A binder at this site had to cover hydrophobic side chains while accommodating the amides, charges and exposed backbone among them. The target was the tRNA (guanine(10)-N2)-methyltransferase homolog from Sauria, possibly a single domain of it, and the binder was a 124-residue nanobody. All structures and outcomes were computed rather than measured, with effects on binding inferred from models of the complex.

Target sequence: MALSKTGYRQYLLLLAQQNVEFRLPEIKSLLSLCDGRFSSSQELRLKSPFWILDLPSEEIARGLMKRTVCAKSIFELWGHGKSVEELHSSLKSYPIEKMAPYLQSNFTYKIIVYAFNKTLTQTEKIQRMDSLQFLPFKGRVDLKNPDHIFWFLEDHGINLGNSTEQPIGLYFGRWVSNLLH

Starting nanobody: EVQLVESGGGLVRAGGSLRLSCAASLRISRFVVINLGWFRQDPGKEREFVAAINWEGDGTSYPDSVKGRFTISKDNARNAVYLQMNNLKPEDTAVYYCAVGLGDLDDDAEWLYWGQGTQVTVSS

Folding the sequences together gives this model.
């Protein structure tokens, strides 16, 4: 109920393709235990593997990942949109003081580009990364042992034929945790 | 945009030395790991890896056929990479190509950009 509570942030949940029928009951149950909720941004795409949650802390997000069997990864969501322009506007509106601790020159990082239901070439992945040049990354890239990992994620939909035009969702965020086995 | 220009090739006697240079005109993403390397090729044969260096880090890689004789080095300020070739043998005769690759040198560097090559000929 409290939409402006201190500590609440948006998180992106990337769901596994296994156990699809259990996604909603599991996630609803876990959210009820941790005072989390589906974000107002999470409305019409429950069939999508990209779900947006409002969670009270990063500790809660990590705890959710320890209990889930339906989700692969969780990210602190910094921006999203239905087009590159909307994504960039969303990122520019995100409070810089919440990004800055992870972008400092003493940290290494990498950016992973992920596309659901599409295979991207390395050149295409680099183009997505380069679209983010306006963000103040000050650190060095380290592919093996980065201090921080960021993901650019594209949703190309479920019912794709051979006529894939544009992604139906774009997301950018800081990787927090994976599913523990 | 990447342009690579090799220089320093020529004719040298066996046992001699030669230094190749590669001037790189690079507009490459800052979000990737960049490597520069040298490859060589005889006419009608497949291209052979010779040396590689991480552009930002400290890593180098060489095959056994040149290890101890060839040294790759870099000058980041001038966007250049060099191949020092010592104790040259007739079998080192080839066209030498500079290349730019992306990714980890240990696993899966993908060599995407190539120069036009410089001829190295080692006489007996």
């Amino acid at each position: 109920m409290a939409l402006s509570k201190t500590g609440y942030r948006q998180y992106l949940l990337l769901l596994a393709q296994q156990n699809v029928e259990f996604r909603l009951p599991e996630i609803k149950s876990l959210l009820s235990l941790c005072d989390g909720r589906f974000s107002s941004s999470q409305e019409l795409r429950l069939k999508s593997p990209f779900w947006i949650l409002d969670l009270p802390s990063e500790e809660i997000a990590r705890g959710l990942m320890k209990r889930t069997v339906c989700a692969k990864s969780i990210f602190e969501l910094w921006g999203h949109g239905k087009s590159v322009e909307e994504l960039h506007s969303s990122l520019k509106s995100y409070p810089i003081e919440k990004m800055a601790p992870y972008l400092q020159s003493n940290f290494t990082y990498k950016i992973i580009v992920y596309a659901f239901n599409k295979t991207l070439t390395q050149t295409e992945k680099i183009q997505r990364m380069d679209s983010l040049q306006f963000l103040p990354f000050k650190g060095r890239v380290d592919l093996k042992n980065p201090d921080h990992i960021f993901w650019f994620l594209e949703d190309h939909g479920i019912n794709l034929g051979n006529s894939t035009e544009q992604p139906i969702g774009l997301y950018f965020g800081r990787w927090v945790s994976n599913l523990l086995h | 945009e990447v342009q690579l220009v090799e220089s320093g090739g020529g004719l040298v006697r066996a046992g001699g030395s030669l230094r190749l240079s590669c001037a790189a005109s690079l507009r490459i993403s800052r979000f990737v790991v960049i490597n520069l390397g040298w490859f060589r090729q005889d006419p009608g044969k497949e291209r052979e890896f010779v040396a590689a260096i991480n552009w930002e880090g400290d890593g180098t890689s060489y095959p056994d056929s040149v290890k101890g004789r060839f040294t790759i080095s870099k000058d980041n300020a001038r966007n250049a990479v060099y191949l020092q070739m010592n104790n040259l043998k007739p079998e080192d005769t080839a066209v030498y190509y500079c290349a730019v690759g992306l990714g980890d040198l240990d696993d899966d560097a993908e060599w995407l950009y190539w120069g036009q090559g410089t001829q190295v000929t080692v006489s007996s």

Residues were numbered sequentially along each chain, without an antibody numbering scheme. In the starting model, the binder's CDR1 placed F31 against target Y109, I111, M129, D130, Q133 and F137, V32 against I126, and V33 against L143. Binder S29 hydrogen-bonded to target D130, and binder R30 to the backbone of Q133, L135 and F137. In CDR3, L102 rested on target Q122, while D104 and D106 formed salt bridges with target K144. Each candidate carried swaps in the binder and was compared with the baseline, the best design up to that point.

The first candidate combined F31Y, V32L and V33I, and predicted affinity decreased. No reliable pose emerged, so the new contacts were unknown. All three swaps enlarged neighboring CDR1 side chains that had already been touching the target, which may have crowded the loop.

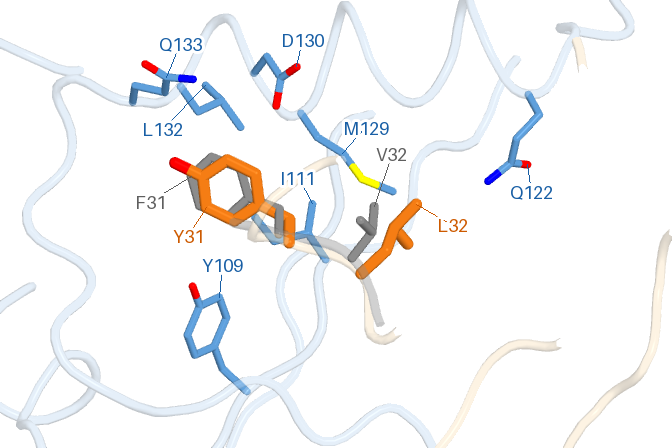
F31Y and V32L near target Y109, I111, M129 and D130, with old side chains in gray, new ones in orange and target residues in blue. Throughout, dashed lines are the polar contacts of just the one model drawn; the description keeps to bonds found in a majority of the models.

S29Y, R30N and L102I together gave a much poorer predicted binder. The model could not place it with confidence. A bulky ring replaced the serine that had bonded to target D130, and a short amide replaced the arginine that had reached the target backbone, but the effects of the three swaps could not be separated.

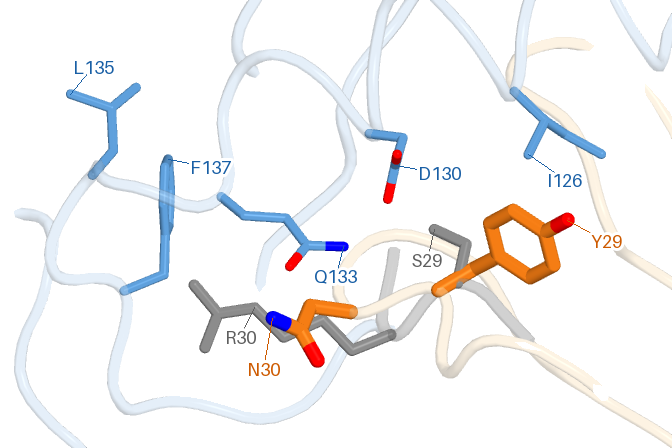
S29Y and R30N beside target D130, Q133, L135 and F137.

With L102K and D104W, the nanobody was less likely to bind, by the model. Its pose was also uncertain. Lysine put a charge where leucine had lain against target Q122, and tryptophan removed one of the carboxylates paired with target K144. Either could have contributed.

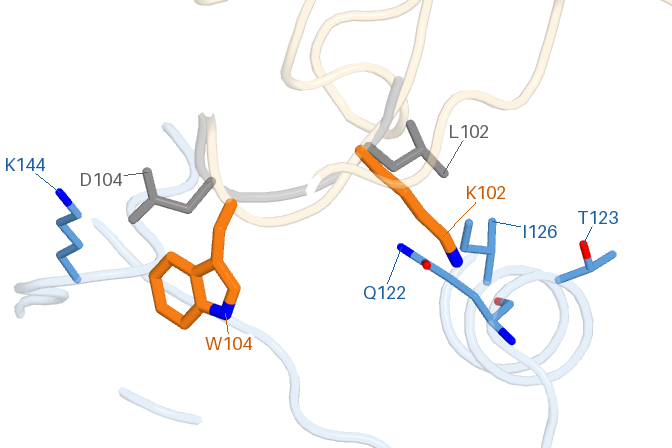
L102K and D104W laid onto the earlier design's pose, with target Q122, I126 and K144.

V33I alone left predicted affinity essentially unchanged. Isoleucine kept the valine's contact with target L143 and extended to V141. This hydrophobic patch apparently accepted an extra methyl group without rewarding it, and the starting design remained the baseline.

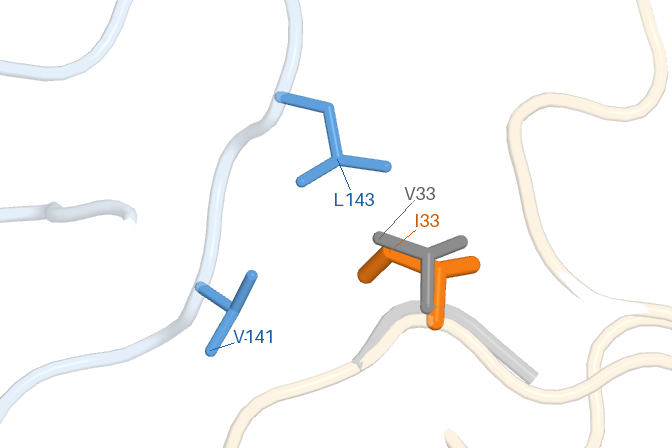
V33I next to target V141 and L143.

The swap L102V was expected to enhance affinity, and it was carried into a new baseline. Leucine had packed against target Q122, whereas valine touched both Q122 and I126. In CDR1, F31 gained a contact with target L132 and V32 gained one with M129. The shorter side chain may have let both loops settle closer to the target helix.

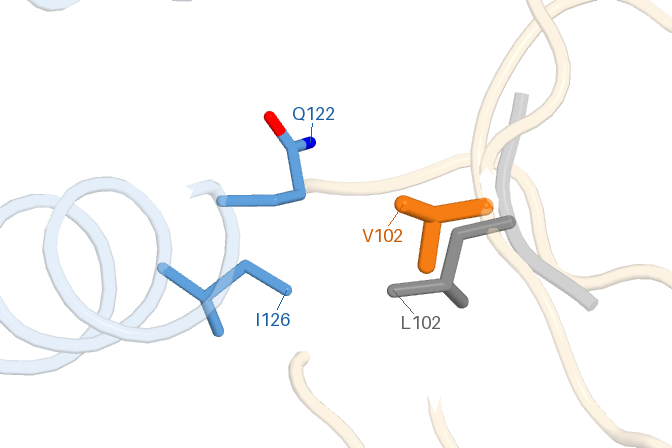
L102V against target Q122 and I126.

Pairing V33Y with G103Q sharply lowered predicted affinity. The resulting complex was too uncertain to interpret. Binder V33 had packed on target L143 and G103 had only grazed it, so both swaps added bulk near the same leucine, where room may have been limited.

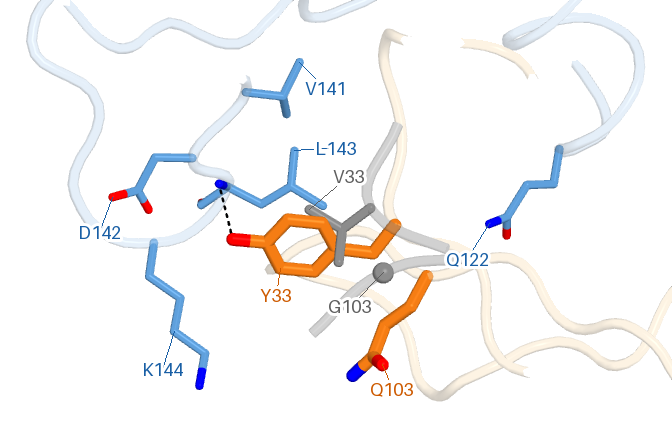
V33Y and G103Q near target V141, D142, L143 and K144.

A candidate bearing F31I and V102W was far less likely to bind, by the model. It yielded no dependable pose. One swap removed the aromatic ring seated among target Y109, I111, M129, L132 and F137, and the other put a large indole where valine had fitted against Q122 and I126. Both were plausible causes.

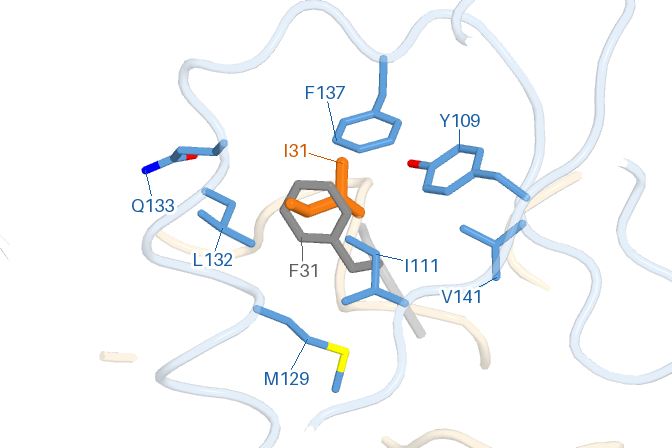
F31I among target Y109, I111, M129, L132 and F137.

When R30Q and I34Y were introduced together, predicted affinity increased, and both entered the baseline. Arginine had hydrogen-bonded to the backbone of target Q133 and F137, while glutamine only brushed Y109, Q133, F137 and V141. Binder position 34 had no stable target contact before or after, and V32 lost its contact with target M129. The contacts therefore did not explain the gain, although they suggested that the arginine's hydrogen bonds were dispensable.

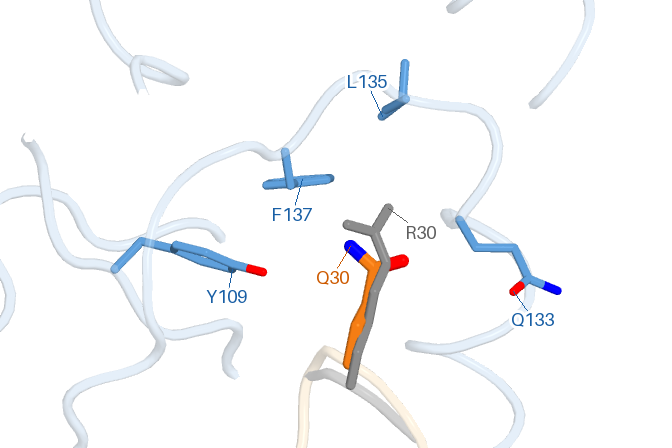
R30Q beside target Y109, Q133, L135 and F137.

G103W was expected to reduce affinity substantially. Tryptophan, like glycine, made only glancing contact with target L143, but its neighbors changed partners. Binder D104 and D106 both lost their salt bridges to target K144, D104 bonded to target Q122 instead, and binder L105 packed on target K110 and I112. The indole probably forced a rearrangement of CDR3, and the new contacts seemed a poor exchange for the ion pairs.

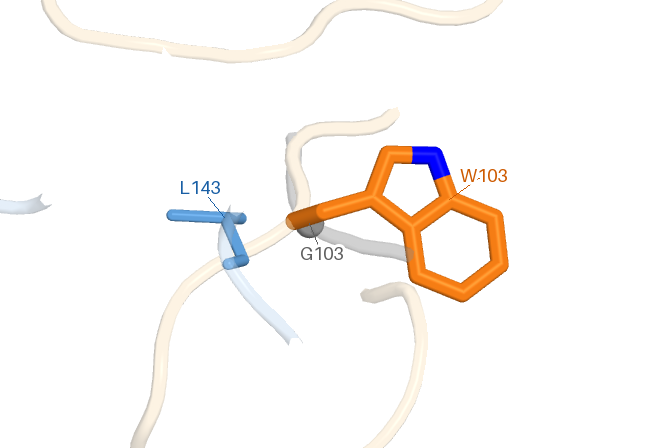
G103W alongside target L143.

F31I, now made alone, caused a large fall in predicted affinity. The model found no convincing pose. Phenylalanine had been the most extensively packed binder residue, lying between the target's strand residues Y109 and I111 and its helix around M129. Isoleucine was also hydrophobic, but its shorter, branched shape presumably could not fill the space occupied by a flat ring.

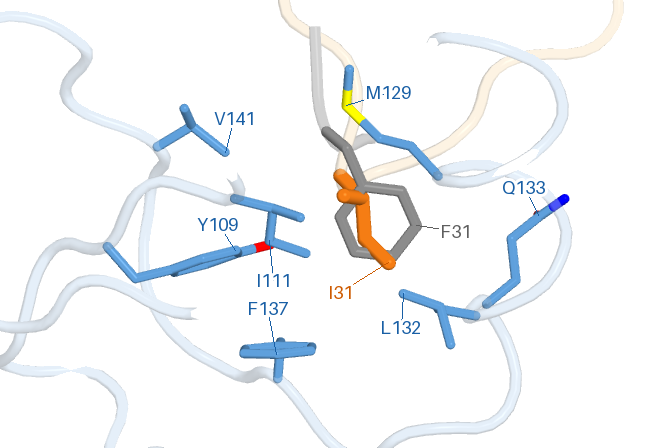
F31I with target Y109, I111, M129, Q133 and F137.

The F31S candidate was likewise a far poorer predicted binder. It too lacked a trustworthy pose. A small polar serine offered almost no surface to the hydrophobic target residues that had surrounded the phenylalanine, supporting the inference that the ring anchored CDR1.

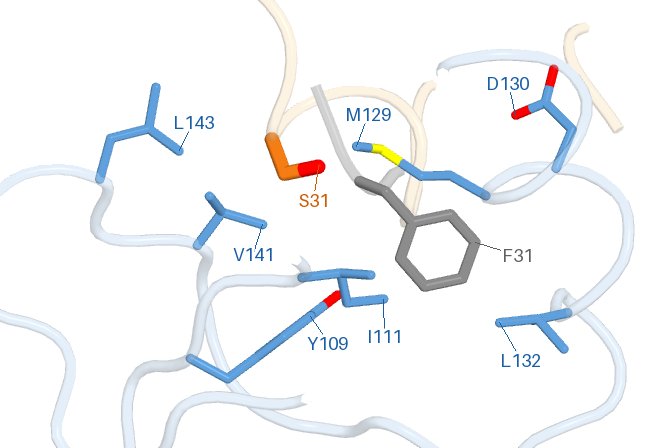
F31S amid target Y109, I111, M129 and L132.

Predicted affinity decreased with D104F. Aspartate had both packed against target K144 and paired with its charge. Phenylalanine packed on L143 and K144 but could form no salt bridge, and the one from binder D106 disappeared as well. The added nonpolar contact apparently did not make up for leaving the lysine without either partner.

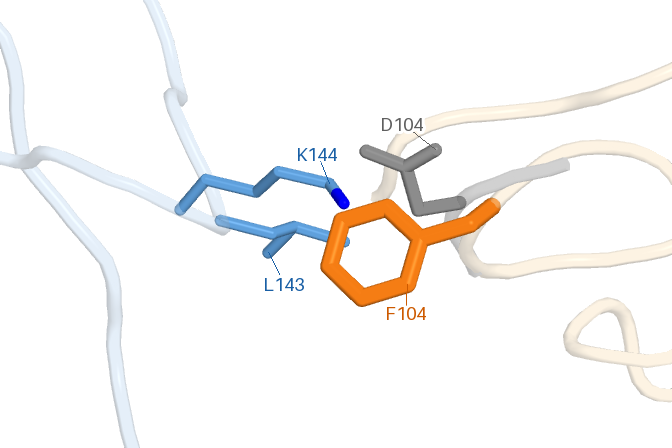
D104F against target L143 and K144.

The combination of V33Y, D106V and E110D was expected to reduce affinity greatly. Tyrosine retained the valine's contacts with target V141 and L143 and added a hydrogen bond to the V141 backbone, while binder D110 touched target Q122 as the glutamate had. However, V106 gave up the salt bridge to target K144 and found no lasting contact, and binder F31 no longer touched target L132. The lost ion pair was a likely contributor, though no swap was isolated.

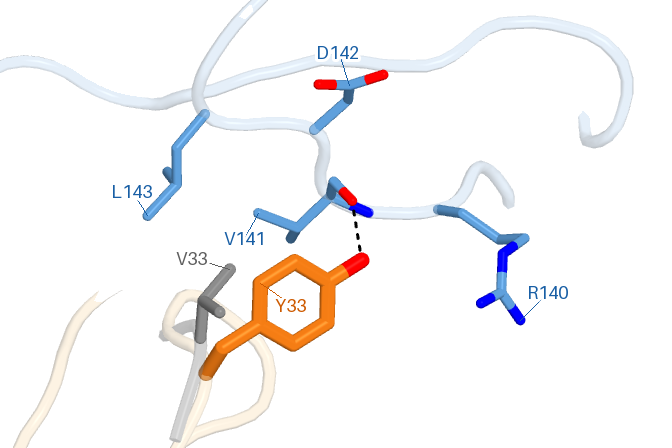
V33Y near target R140, V141, D142 and L143.

Reverting position 102 with V102L produced a poorer predicted binder. In this background, both side chains packed only on target Q122. The difference lay at binder D104, which lost its packing and salt bridge with target K144 and came close to the like-charged target D142. Leucine thus seemed to act by shifting the loop, in agreement with the earlier preference for valine.

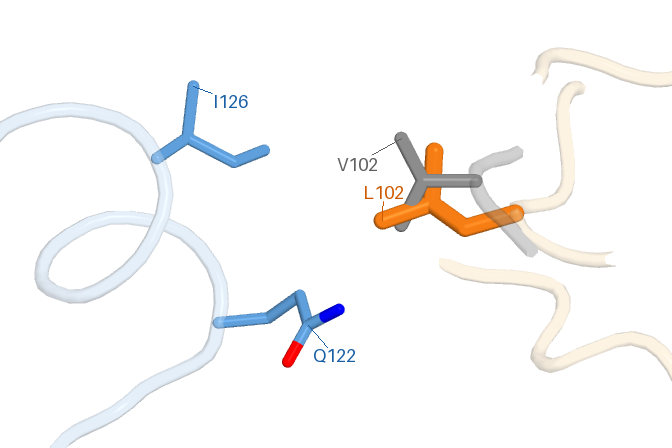
V102L with target Q122 and I126.

S29L, F31Y and L112P jointly made binding much less likely, by the model. No pose could be assigned with confidence. Leucine could not replace the serine's hydrogen bond to target D130, tyrosine added a hydroxyl to the closely packed ring, and proline constrained the backbone where binder L112 had touched target Q122. Their individual costs remained unknown.

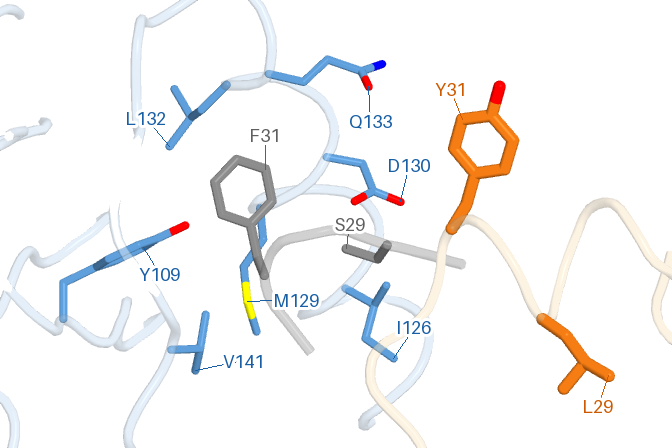
S29L and F31Y superimposed on the earlier design's pose, with target Y109, M129, D130 and Q133.

For the candidate with F31Y, V102I and D104I, predicted affinity decreased. Tyrosine preserved most of the phenylalanine's packing and hydrogen-bonded to the backbone of target L132, so the pocket could accommodate it in this model. I102 stayed on target Q122, which gained a hydrogen bond from binder E110. I104 still packed on target K144, but the salt bridges from positions 104 and 106 were both gone. The resemblance to D104F suggested, without proving, that their loss mattered.

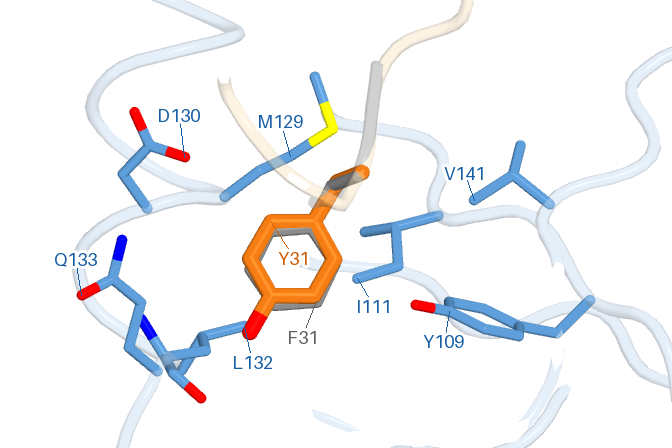
F31Y surrounded by target Y109, I111, M129, L132 and Q133.

V33I, D104Y and L112F together gave a better predicted binder, and all three were carried forward. I33 covered target V141 and L143, as valine had in the baseline. Y104 gave up the aspartate's salt bridge but packed on target L143 and K144 and hydrogen-bonded to the L143 backbone. Binder D106 kept its salt bridge, unlike in the D104F candidate, and binder D107 now packed on K144. F112 extended the leucine's contact with target Q122 to I126, while binder E110 lost contact with Q122. Since V33I had been neutral earlier, the aromatic swaps were the likelier source of the gain, but neither was tested alone.

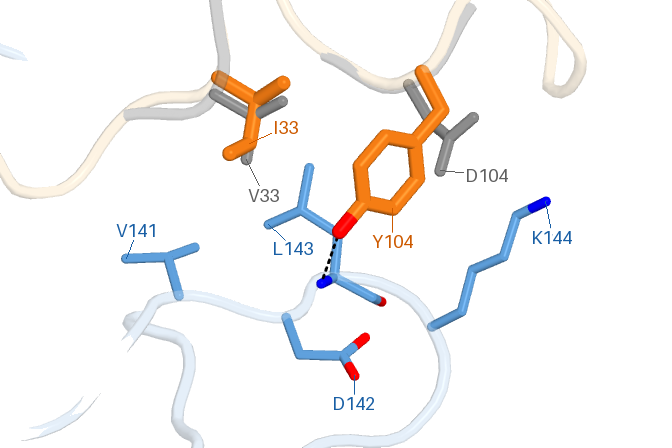
D104Y and V33I beside target V141, D142, L143 and K144.

This candidate was the best overall. It differed from the start by R30Q, V33I, I34Y, L102V, D104Y and L112F, had a confidently modelled interface, and was expected to have much higher affinity than the starting nanobody.

Final nanobody: EVQLVESGGGLVRAGGSLRLSCAASLRISQFVIYNLGWFRQDPGKEREFVAAINWEGDGTSYPDSVKGRFTISKDNARNAVYLQMNNLKPEDTAVYYCAVGVGYLDDDAEWFYWGQGTQVTVSS

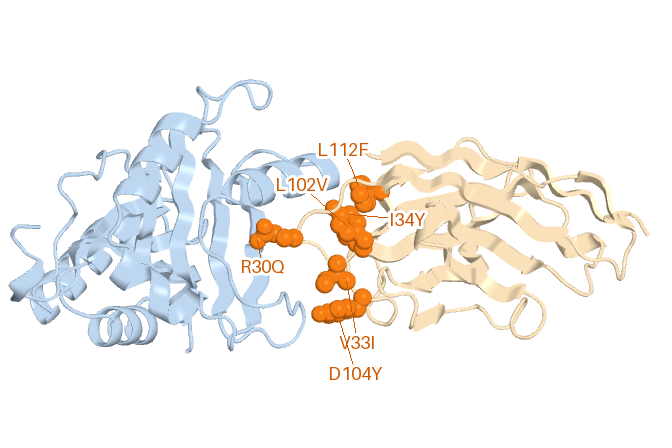
The final complex, with the target in pale blue, the binder in pale orange and side chains differing from the start as orange spheres.

Overall, the predictions favored an aromatic anchor at binder position 31, preferably phenylalanine, in the pocket lined by target Y109, I111, M129 and F137. The best design flanked it with S29 bonded to target D130, V32 on target I126, and a branched aliphatic residue at position 33 on target V141 and L143. Position 30 did not require arginine. In CDR3, the models preferred valine to leucine at 102 and glycine to larger residues at 103. Every confidently posed candidate that lost the salt bridge between binder D106 and target K144 was a poorer predicted binder. With that bridge intact, tyrosine at 104 and phenylalanine at 112 were favored in combination, covering target L143 and K144, and Q122 and I126, respectively. The predictions argued against removing the ring at 31, adding bulk at 102 or 103, and trading the charge pairing at target K144 for nonpolar contact alone.